User: What stands out on this target is a tyrosine with arginines close by on the same face. The target is an LptE family protein from Planctomycetota, and the binder is a 79-residue minibinder. What does the site look like, given these two chains?
Target sequence: MRSHLHTMIQILGILLASGCQGLGYSDKPVYYDQVRTVCIQTFENRTFYRDLEFELTAALARRIEAHTPYKIVSDPDRADSVISGQIMEVSQMALSVDPSTGRVEESDLCIKAVVNWKDLRSGQLLLNSQPVEASASRSIVAGQELGYASRLAANRLAQRIVQLMEKPW
Starting binder sequence: DLEQFERQLRRRGRFSDEEIEFYKRLYEAYQEKKGVDFEALSPEELDDLLDELYVFADYYADKDPDLDYDDIVRIFEDQ

Expert: The tyrosine is target Tyr148. Around it lie target Arg62, Arg63, Arg151 and Arg156, with Leu152 as a greasy spot and Glu145 as a lone acid. The starting binder meets them mostly through its third helix, roughly residues 43 to 63. Everything said here about structure or binding is a computed prediction; no assay stands behind it.

User: The first candidate makes four substitutions: arginine 11 to glutamate, arginine 12 to glutamate, aspartate 17 to glutamate, and aspartate 51 to isoleucine. What do they replace?

Expert: Binder Asp51, on helix 3, forms a salt bridge with target Arg63. Arg12 only grazes Leu15 and Leu16, and Arg11 and Asp17 have no lasting contact. The result is a predicted gain, so all four carry forward as the incumbent. Ile51 now packs against target Arg63, Asn155 and Gln159, while binder Asp47 picks up a hydrogen bond to Gln159. Isoleucine's greasy surface may suit this spot better than a charge, but the four changes can't be separated.

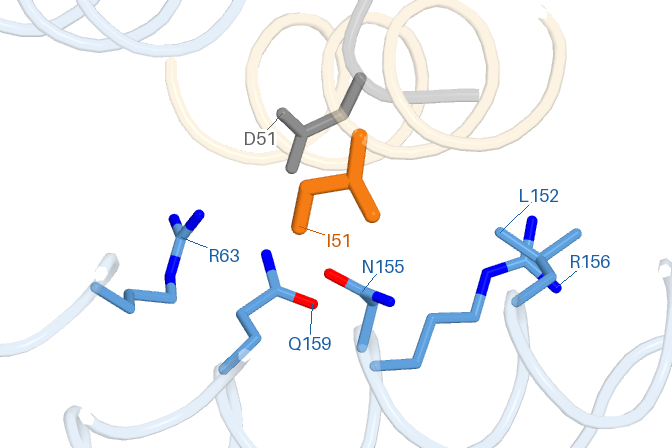
Aspartate 51 to isoleucine, with the old side chain in gray, the new one in orange, and target Arg63, Leu152, Asn155, Arg156 and Gln159 in blue. Here and below, any dashes link polar atoms that lie close in one sampled model; the text counts only contacts that most of the models share.

User: Next, phenylalanine 15 to alanine with aspartate 47 to serine. What is at stake?

Expert: Binder Phe15, in a loop, packs on target Met8, Ile11 and Leu15. Asp47 pairs with Arg63 and hydrogen-bonds to Gln159. Predicted binding is essentially unchanged, and the incumbent stays. Ala15 touches nothing steadily and Ser47 merely brushes Gln159, but the binder shifts and Asp48 now meets Arg156 through its backbone. That new contact may offset part of the loss.

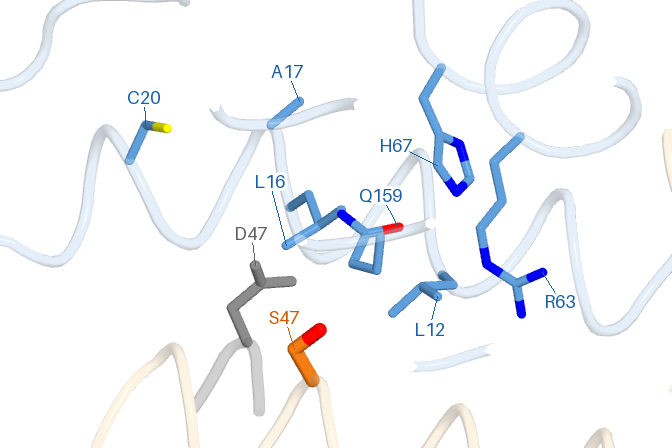
Aspartate 47 to serine, near target Arg63, His67 and Gln159.

User: What about glutamate 44 to threonine, isoleucine 51 to serine, valine 55 to arginine and tyrosine 59 to lysine, all together?

Expert: Val55 packs on target Tyr148, Arg151, Leu152 and Asn155. Tyr59 covers Glu145, Gly147, Tyr148 and Arg151, with a hydrogen bond to Glu145. Ile51 sits on Arg63, Asn155 and Gln159, and Glu44 just reaches Gln163. This candidate is predicted to weaken binding severely, and it is dropped. The model finds no docking it trusts, so there are no new contacts to read. Arginine 55 would bring positive charge up to Arg151, a plausible problem, though any of the four could be to blame.

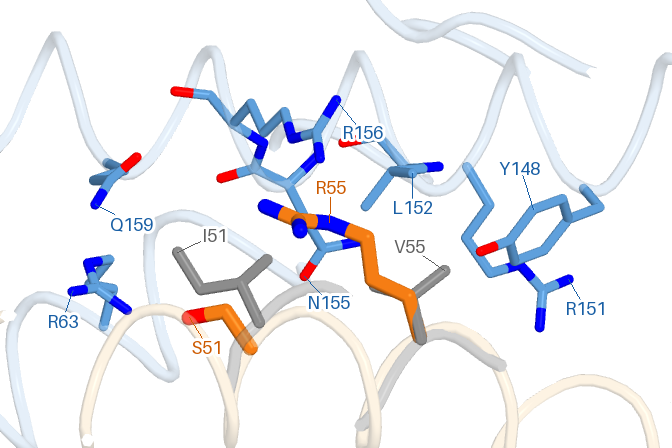
Valine 55 to arginine and isoleucine 51 to serine, laid onto the earlier pose beside target Tyr148, Arg151 and Leu152.

User: Then tyrosine 30 to isoleucine, valine 55 to arginine, tyrosine 60 to histidine and isoleucine 72 to leucine?

Expert: Val55 has the same four target neighbours as before. Tyr60 skims Gly143, Ile72 skims Leu5, and Tyr30 touches nothing steadily. Again the candidate is expected to be a far weaker binder, and the incumbent holds. The binding pose is again unreliable. Arginine 55 is common to both failures, which fits a charge clash with Arg151 but doesn't prove it.

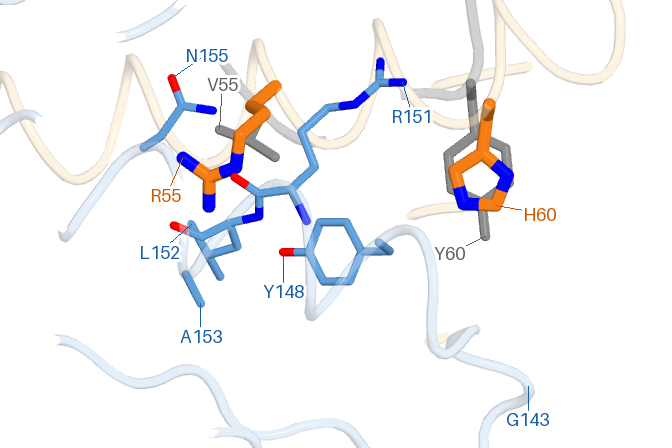
Valine 55 to arginine and tyrosine 60 to histidine, laid onto the earlier pose near target Gly143, Tyr148 and Arg151.

User: Now two substitutions on helix 2: glutamate 19 to tyrosine and tyrosine 30 to arginine. Do these residues matter?

Expert: Glu19 packs on target Met8; Tyr30 has no steady contact. The prediction shows no real change, so the pair is not adopted. Tyr19 only brushes Ile9, and Arg30 stays clear of the target. The pose moves, and contacts elsewhere disappear, including the salt bridge from binder Glu52 to Arg156. Why that costs nothing, the contacts don't say.

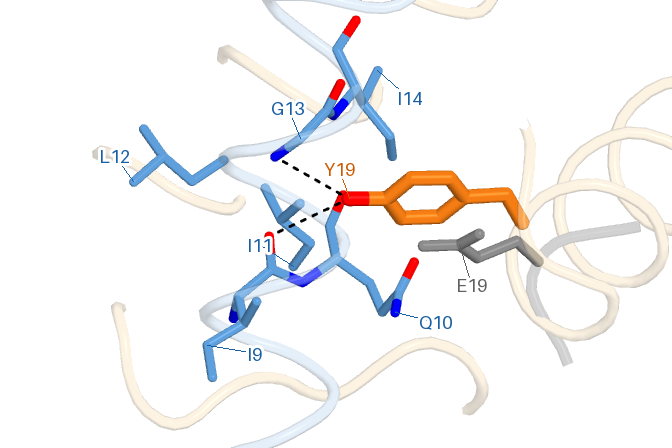
Glutamate 19 to tyrosine, with the old binder laid onto the new pose, near target Ile9 and Leu12.

User: A single substitution next: aspartate 48 to valine. What does the aspartate do?

Expert: Asp48, on helix 3, hydrogen-bonds to target Gln159. Replacing it brings a large predicted loss, and the incumbent stays. No dependable pose remains. Valine's side chain cannot form hydrogen bonds, so Gln159 probably loses its polar partner. With only one edit here, the effect belongs to position 48.

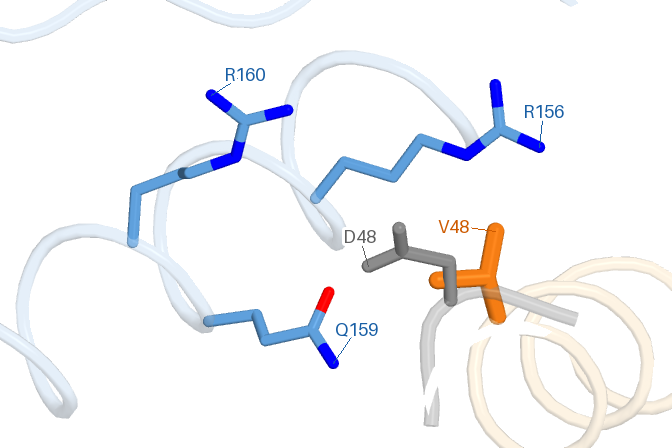
Aspartate 48 to valine, near target Arg156, Gln159 and Arg160.

User: And glutamate 52 to alanine with leucine 67 to isoleucine?

Expert: Glu52 packs on target Leu152 and forms a salt bridge with Arg156; Leu67 just touches Leu5. The pair is expected to hurt, and it is left behind. Ala52 keeps the Leu152 contact and its backbone hydrogen-bonds to Tyr148, but the salt bridge is gone. Ile67 sits much as leucine did. Losing the negative charge opposite Arg156 is the likelier cause, though the two edits were not tested apart.

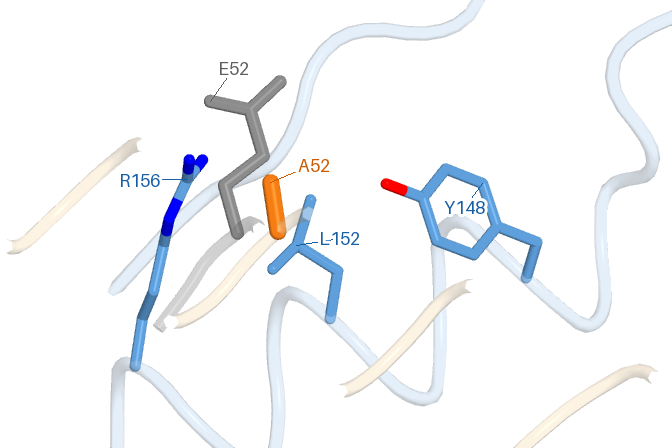
Glutamate 52 to alanine, near target Tyr148, Leu152 and Arg156.

User: Leucine 50 to threonine and tyrosine 59 to lysine come next. What do those two hold?

Expert: Leu50 packs on target Leu16, and Tyr59 has its broad contact with Glu145, Gly147, Tyr148 and Arg151. Together the substitutions are predicted to diminish binding drastically, so neither is kept. The modelled docking is not credible. Lysine could in principle pair with Glu145, but it lacks tyrosine's aromatic ring, which may matter more here. Threonine 50 may share the blame.

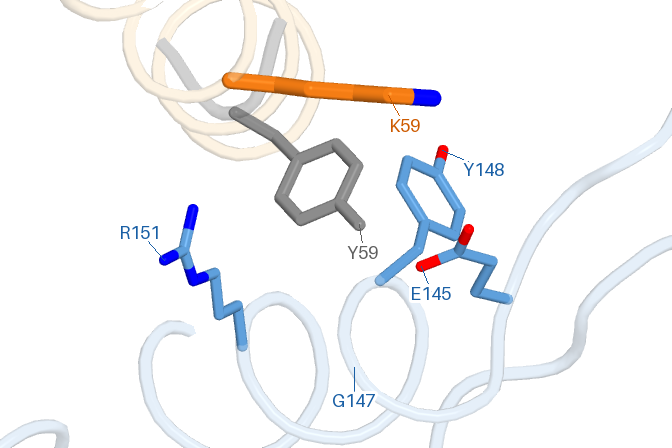
Tyrosine 59 to lysine, near target Glu145, Gly147, Tyr148 and Arg151.

User: Proline 43 to tyrosine, on its own?

Expert: Pro43, at the start of helix 3, has only a glancing contact with target Cys20. The substitution is predicted to strengthen binding, and it joins the incumbent. Tyr43 hydrogen-bonds to target His67, while Ile51 gives up its packing on Asn155 as the pose adjusts. Tyrosine offers a polar group that proline's side chain lacks, which probably explains the benefit.

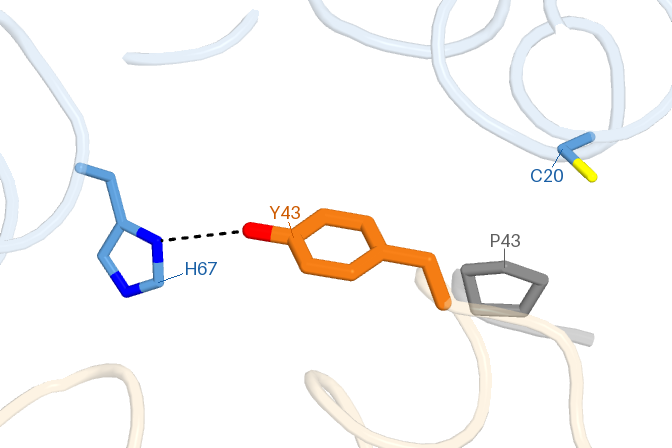
Proline 43 to tyrosine, near target Cys20 and His67.

User: Now tyrosine 54 to asparagine, also alone?

Expert: Tyr54 packs on target Arg62 and hydrogen-bonds to it. Without it, the candidate is expected to be a much weaker binder, and the incumbent is unchanged. The binder moves: Asn54 lands on Leu5 and Ile9, while Tyr59 loses its contacts with Glu145 and Gly147. Asparagine is smaller and has no aromatic ring, so it probably can't hold Arg62 as tyrosine does.

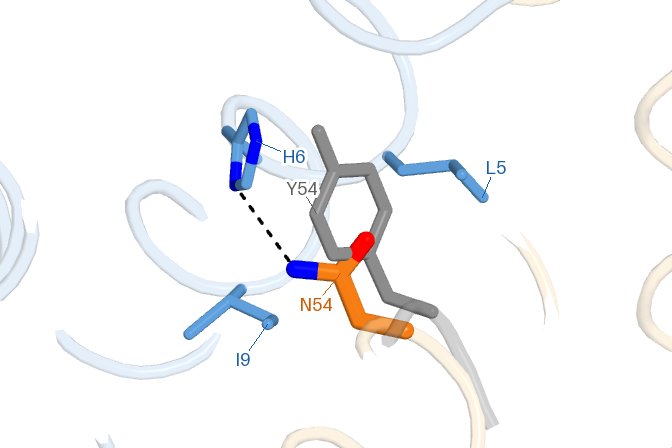
Tyrosine 54 to asparagine, with the old binder laid onto the new pose, near target Leu5, His6 and Ile9.

User: What of valine 55 to isoleucine with tyrosine 59 to glutamate?

Expert: Val55 packs on Tyr148, Arg151, Leu152 and Asn155, and Tyr59 spans Glu145 through Arg151. There is a steep predicted loss, and the pair is rejected. No reliable pose survives. Glutamate, like lysine before it, lacks the aromatic ring at position 59, a likely common thread. Isoleucine is a milder change, but it isn't cleared by this result.

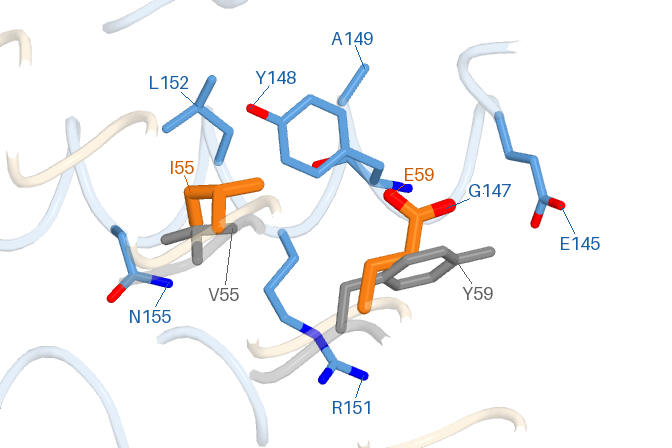
Valine 55 to isoleucine and tyrosine 59 to glutamate, laid onto the earlier pose near target Glu145, Tyr148 and Arg151.

User: Isoleucine 51 to lysine and tyrosine 60 to glutamine?

Expert: Ile51 packs on target Arg63 and Gln159. Tyr60 lightly touches Gly143 and Glu145. This candidate is predicted to bind far less well, leaving the incumbent in place. Its pose can't be trusted either. Lysine puts a positive charge where isoleucine covered Arg63, which probably hurts, though glutamine 60 may contribute.

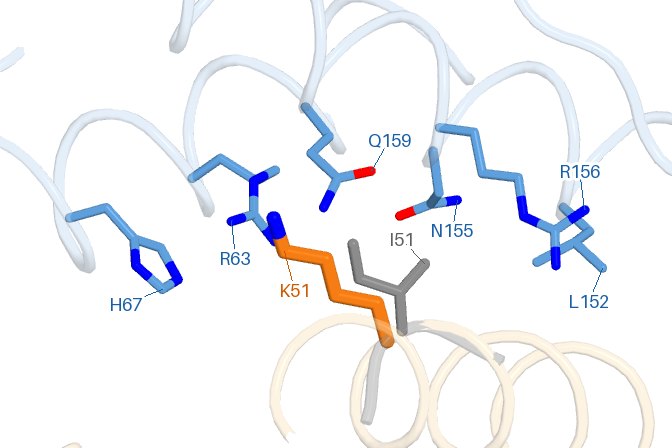
Isoleucine 51 to lysine, laid onto the earlier pose near target Arg63, Asn155 and Gln159.

User: At the very end of the chain, glutamine 79 to lysine?

Expert: Gln79 packs on target Gln144. The swap is predicted to weaken binding, and glutamine stays. Lys79 only skirts Ala142 and Gly143, and in the shifted pose Tyr43 loses its hydrogen bond to His67, although Ile51 regains Asn155. The lost packing and hydrogen bond are the plausible reasons.

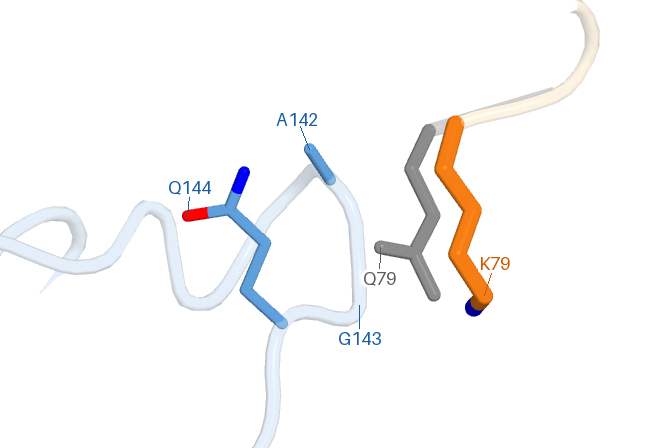
Glutamine 79 to lysine, near target Ala142, Gly143 and Gln144.

User: Two glutamates go to arginine next, at positions 12 and 52. What were they touching?

Expert: Glu12 lightly touches target His67. Glu52 packs on Leu152 and pairs with Arg156. Binding is predicted to suffer badly, so both glutamates remain. Arg12 brushes Leu15 and Ser18, while Arg52 sits close to Arg156. Asp48 takes over a salt bridge with Arg156, but Tyr59 lets go of Glu145. Repulsion between the two arginines is a likely cause, with position 12 not ruled out.

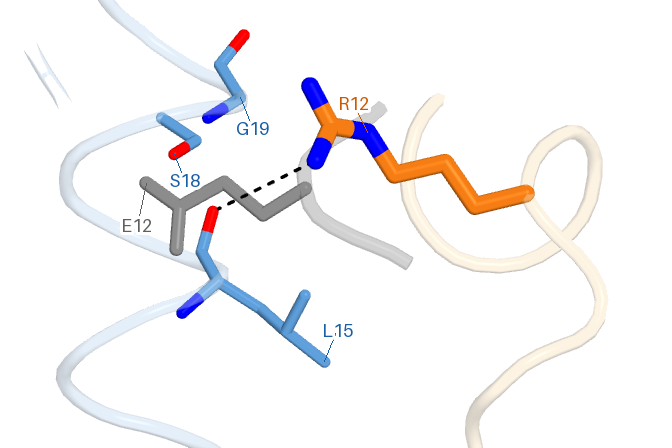
Glutamate 12 to arginine, with the old binder laid onto the new pose, near target Leu15, Ser18 and Gly19.

User: Aspartate 48 to lysine with tyrosine 54 to alanine?

Expert: Asp48 hydrogen-bonds to target Gln159; Tyr54 packs on and hydrogen-bonds to Arg62. The outcome is another large predicted loss, and the incumbent survives. No convincing pose emerges. Alanine has neither the ring nor the hydroxyl that met Arg62, and lysine adds positive charge to an arginine-rich face. Their shares can't be divided.

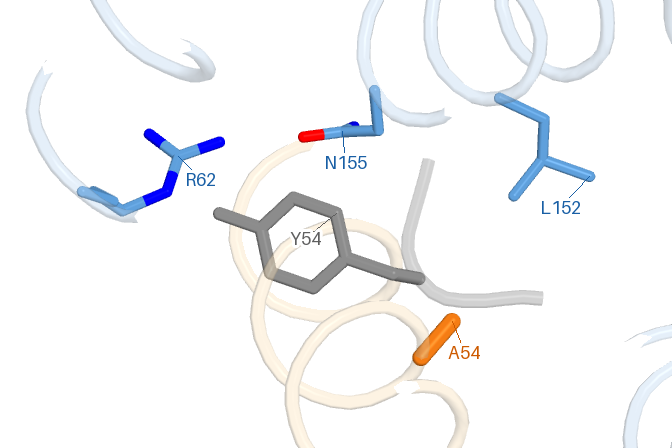
Tyrosine 54 to alanine, near target Arg62, Leu152 and Asn155.

User: Glutamine 8 to tyrosine and alanine 61 to arginine?

Expert: Neither old residue has a steady contact with the target. Even so, the pair is predicted to boost binding, and both substitutions enter the incumbent. Tyr8 and Arg61 don't make lasting contacts either, and the shifted pose loses Tyr43's hydrogen bond to His67 and Ile51's packing on Arg63. The contacts do not explain this gain.

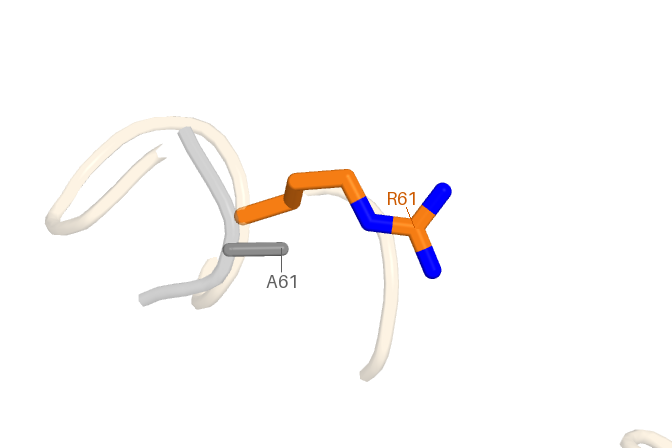
Alanine 61 to arginine, with no target residue close enough to be drawn.

User: Glycine 35 to aspartate, with tyrosine 54 to asparagine again?

Expert: Gly35 touches nothing steadily, while Tyr54 still packs on and hydrogen-bonds to Arg62. The pair is expected to be a weaker binder than the incumbent, which stays. Neither Asp35 nor Asn54 holds the target. Glu12 and Tyr43 gain hydrogen bonds to His67, but Asp58 loses its salt bridge with Arg151 and Tyr59 its hydrogen bond to Glu145. Asparagine's failure to hold Arg62 again looks the likelier cause.

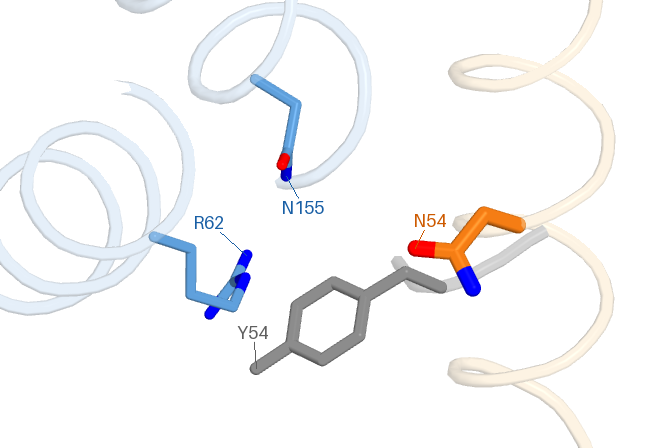
Tyrosine 54 to asparagine, near target Arg62 and Asn155.

User: And arginine 14 to alanine, tyrosine 43 to isoleucine, tyrosine 60 to proline and glutamine 79 to lysine?

Expert: Arg14 packs on target Ala66 and Gln79 on Gln144; Tyr43 and Tyr60 make only light contact with His67 and Glu145. Together they bring a heavy predicted loss, and none is adopted. Ala14, Ile43 and Pro60 touch nothing steadily, Lys79 only skims Ala142 and Gly143, and Asp58's backbone loses its hydrogen bond to Arg151. Proline fits poorly inside a helix, which may be part of it, but the blame is shared.

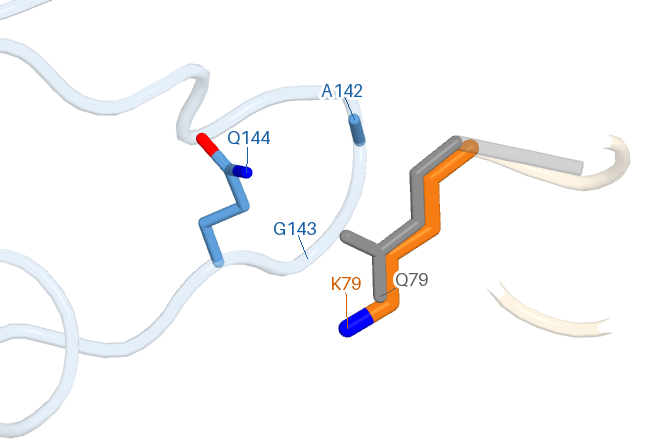
Glutamine 79 to lysine, with the old binder laid onto the new pose, near target Ala142, Gly143 and Gln144.

User: Which design is left as the best, and how does it compare with the start?

Expert: It is the incumbent carrying tyrosine 8, glutamates 11, 12 and 17, tyrosine 43, isoleucine 51 and arginine 61. It is predicted to be a far stronger binder than the starting design, with a confidently modelled interface.
Final binder sequence: DLEQFERYLREEGRFSEEEIEFYKRLYEAYQEKKGVDFEALSYEELDDLLIELYVFADYYRDKDPDLDYDDIVRIFEDQ

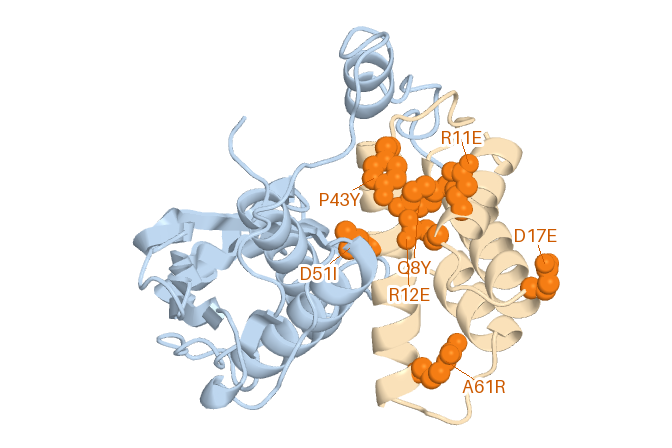
The whole final complex, with the target in pale blue, the binder in pale orange, and the side chains that differ from the start as orange spheres.

User: What, then, does this target want from a binder?

Expert: The predictions favor a third helix that offers acids and aromatics to the arginine-rich face. Aspartate 48 is the clearest acid: valine alone there costs a great deal. Glutamate 52, facing Arg156, looks valuable too, though its replacements were always paired with other edits. Tyrosine 54 should stay aromatic and able to hydrogen-bond, since asparagine alone fails at Arg62.

Tyrosine 59 and valine 55 sit at the center, over Tyr148 and Arg151. Every candidate that changes either one does much worse, but always with other substitutions alongside. Position 51 seems to prefer a greasy side chain, again on mixed evidence. At the edges, tyrosine at 43 and glutamine at 79 are each supported by a single-substitution test.

What to avoid is new positive charge facing the target's arginines, and small side chains where tyrosine 54 sits. Arginine 61 is no exception, because it touches nothing. Positions 15, 19, 30 and 47 look more forgiving in the pairs tried. And since the gain from tyrosine 8 and arginine 61 has no visible cause, contacts alone are not a complete guide.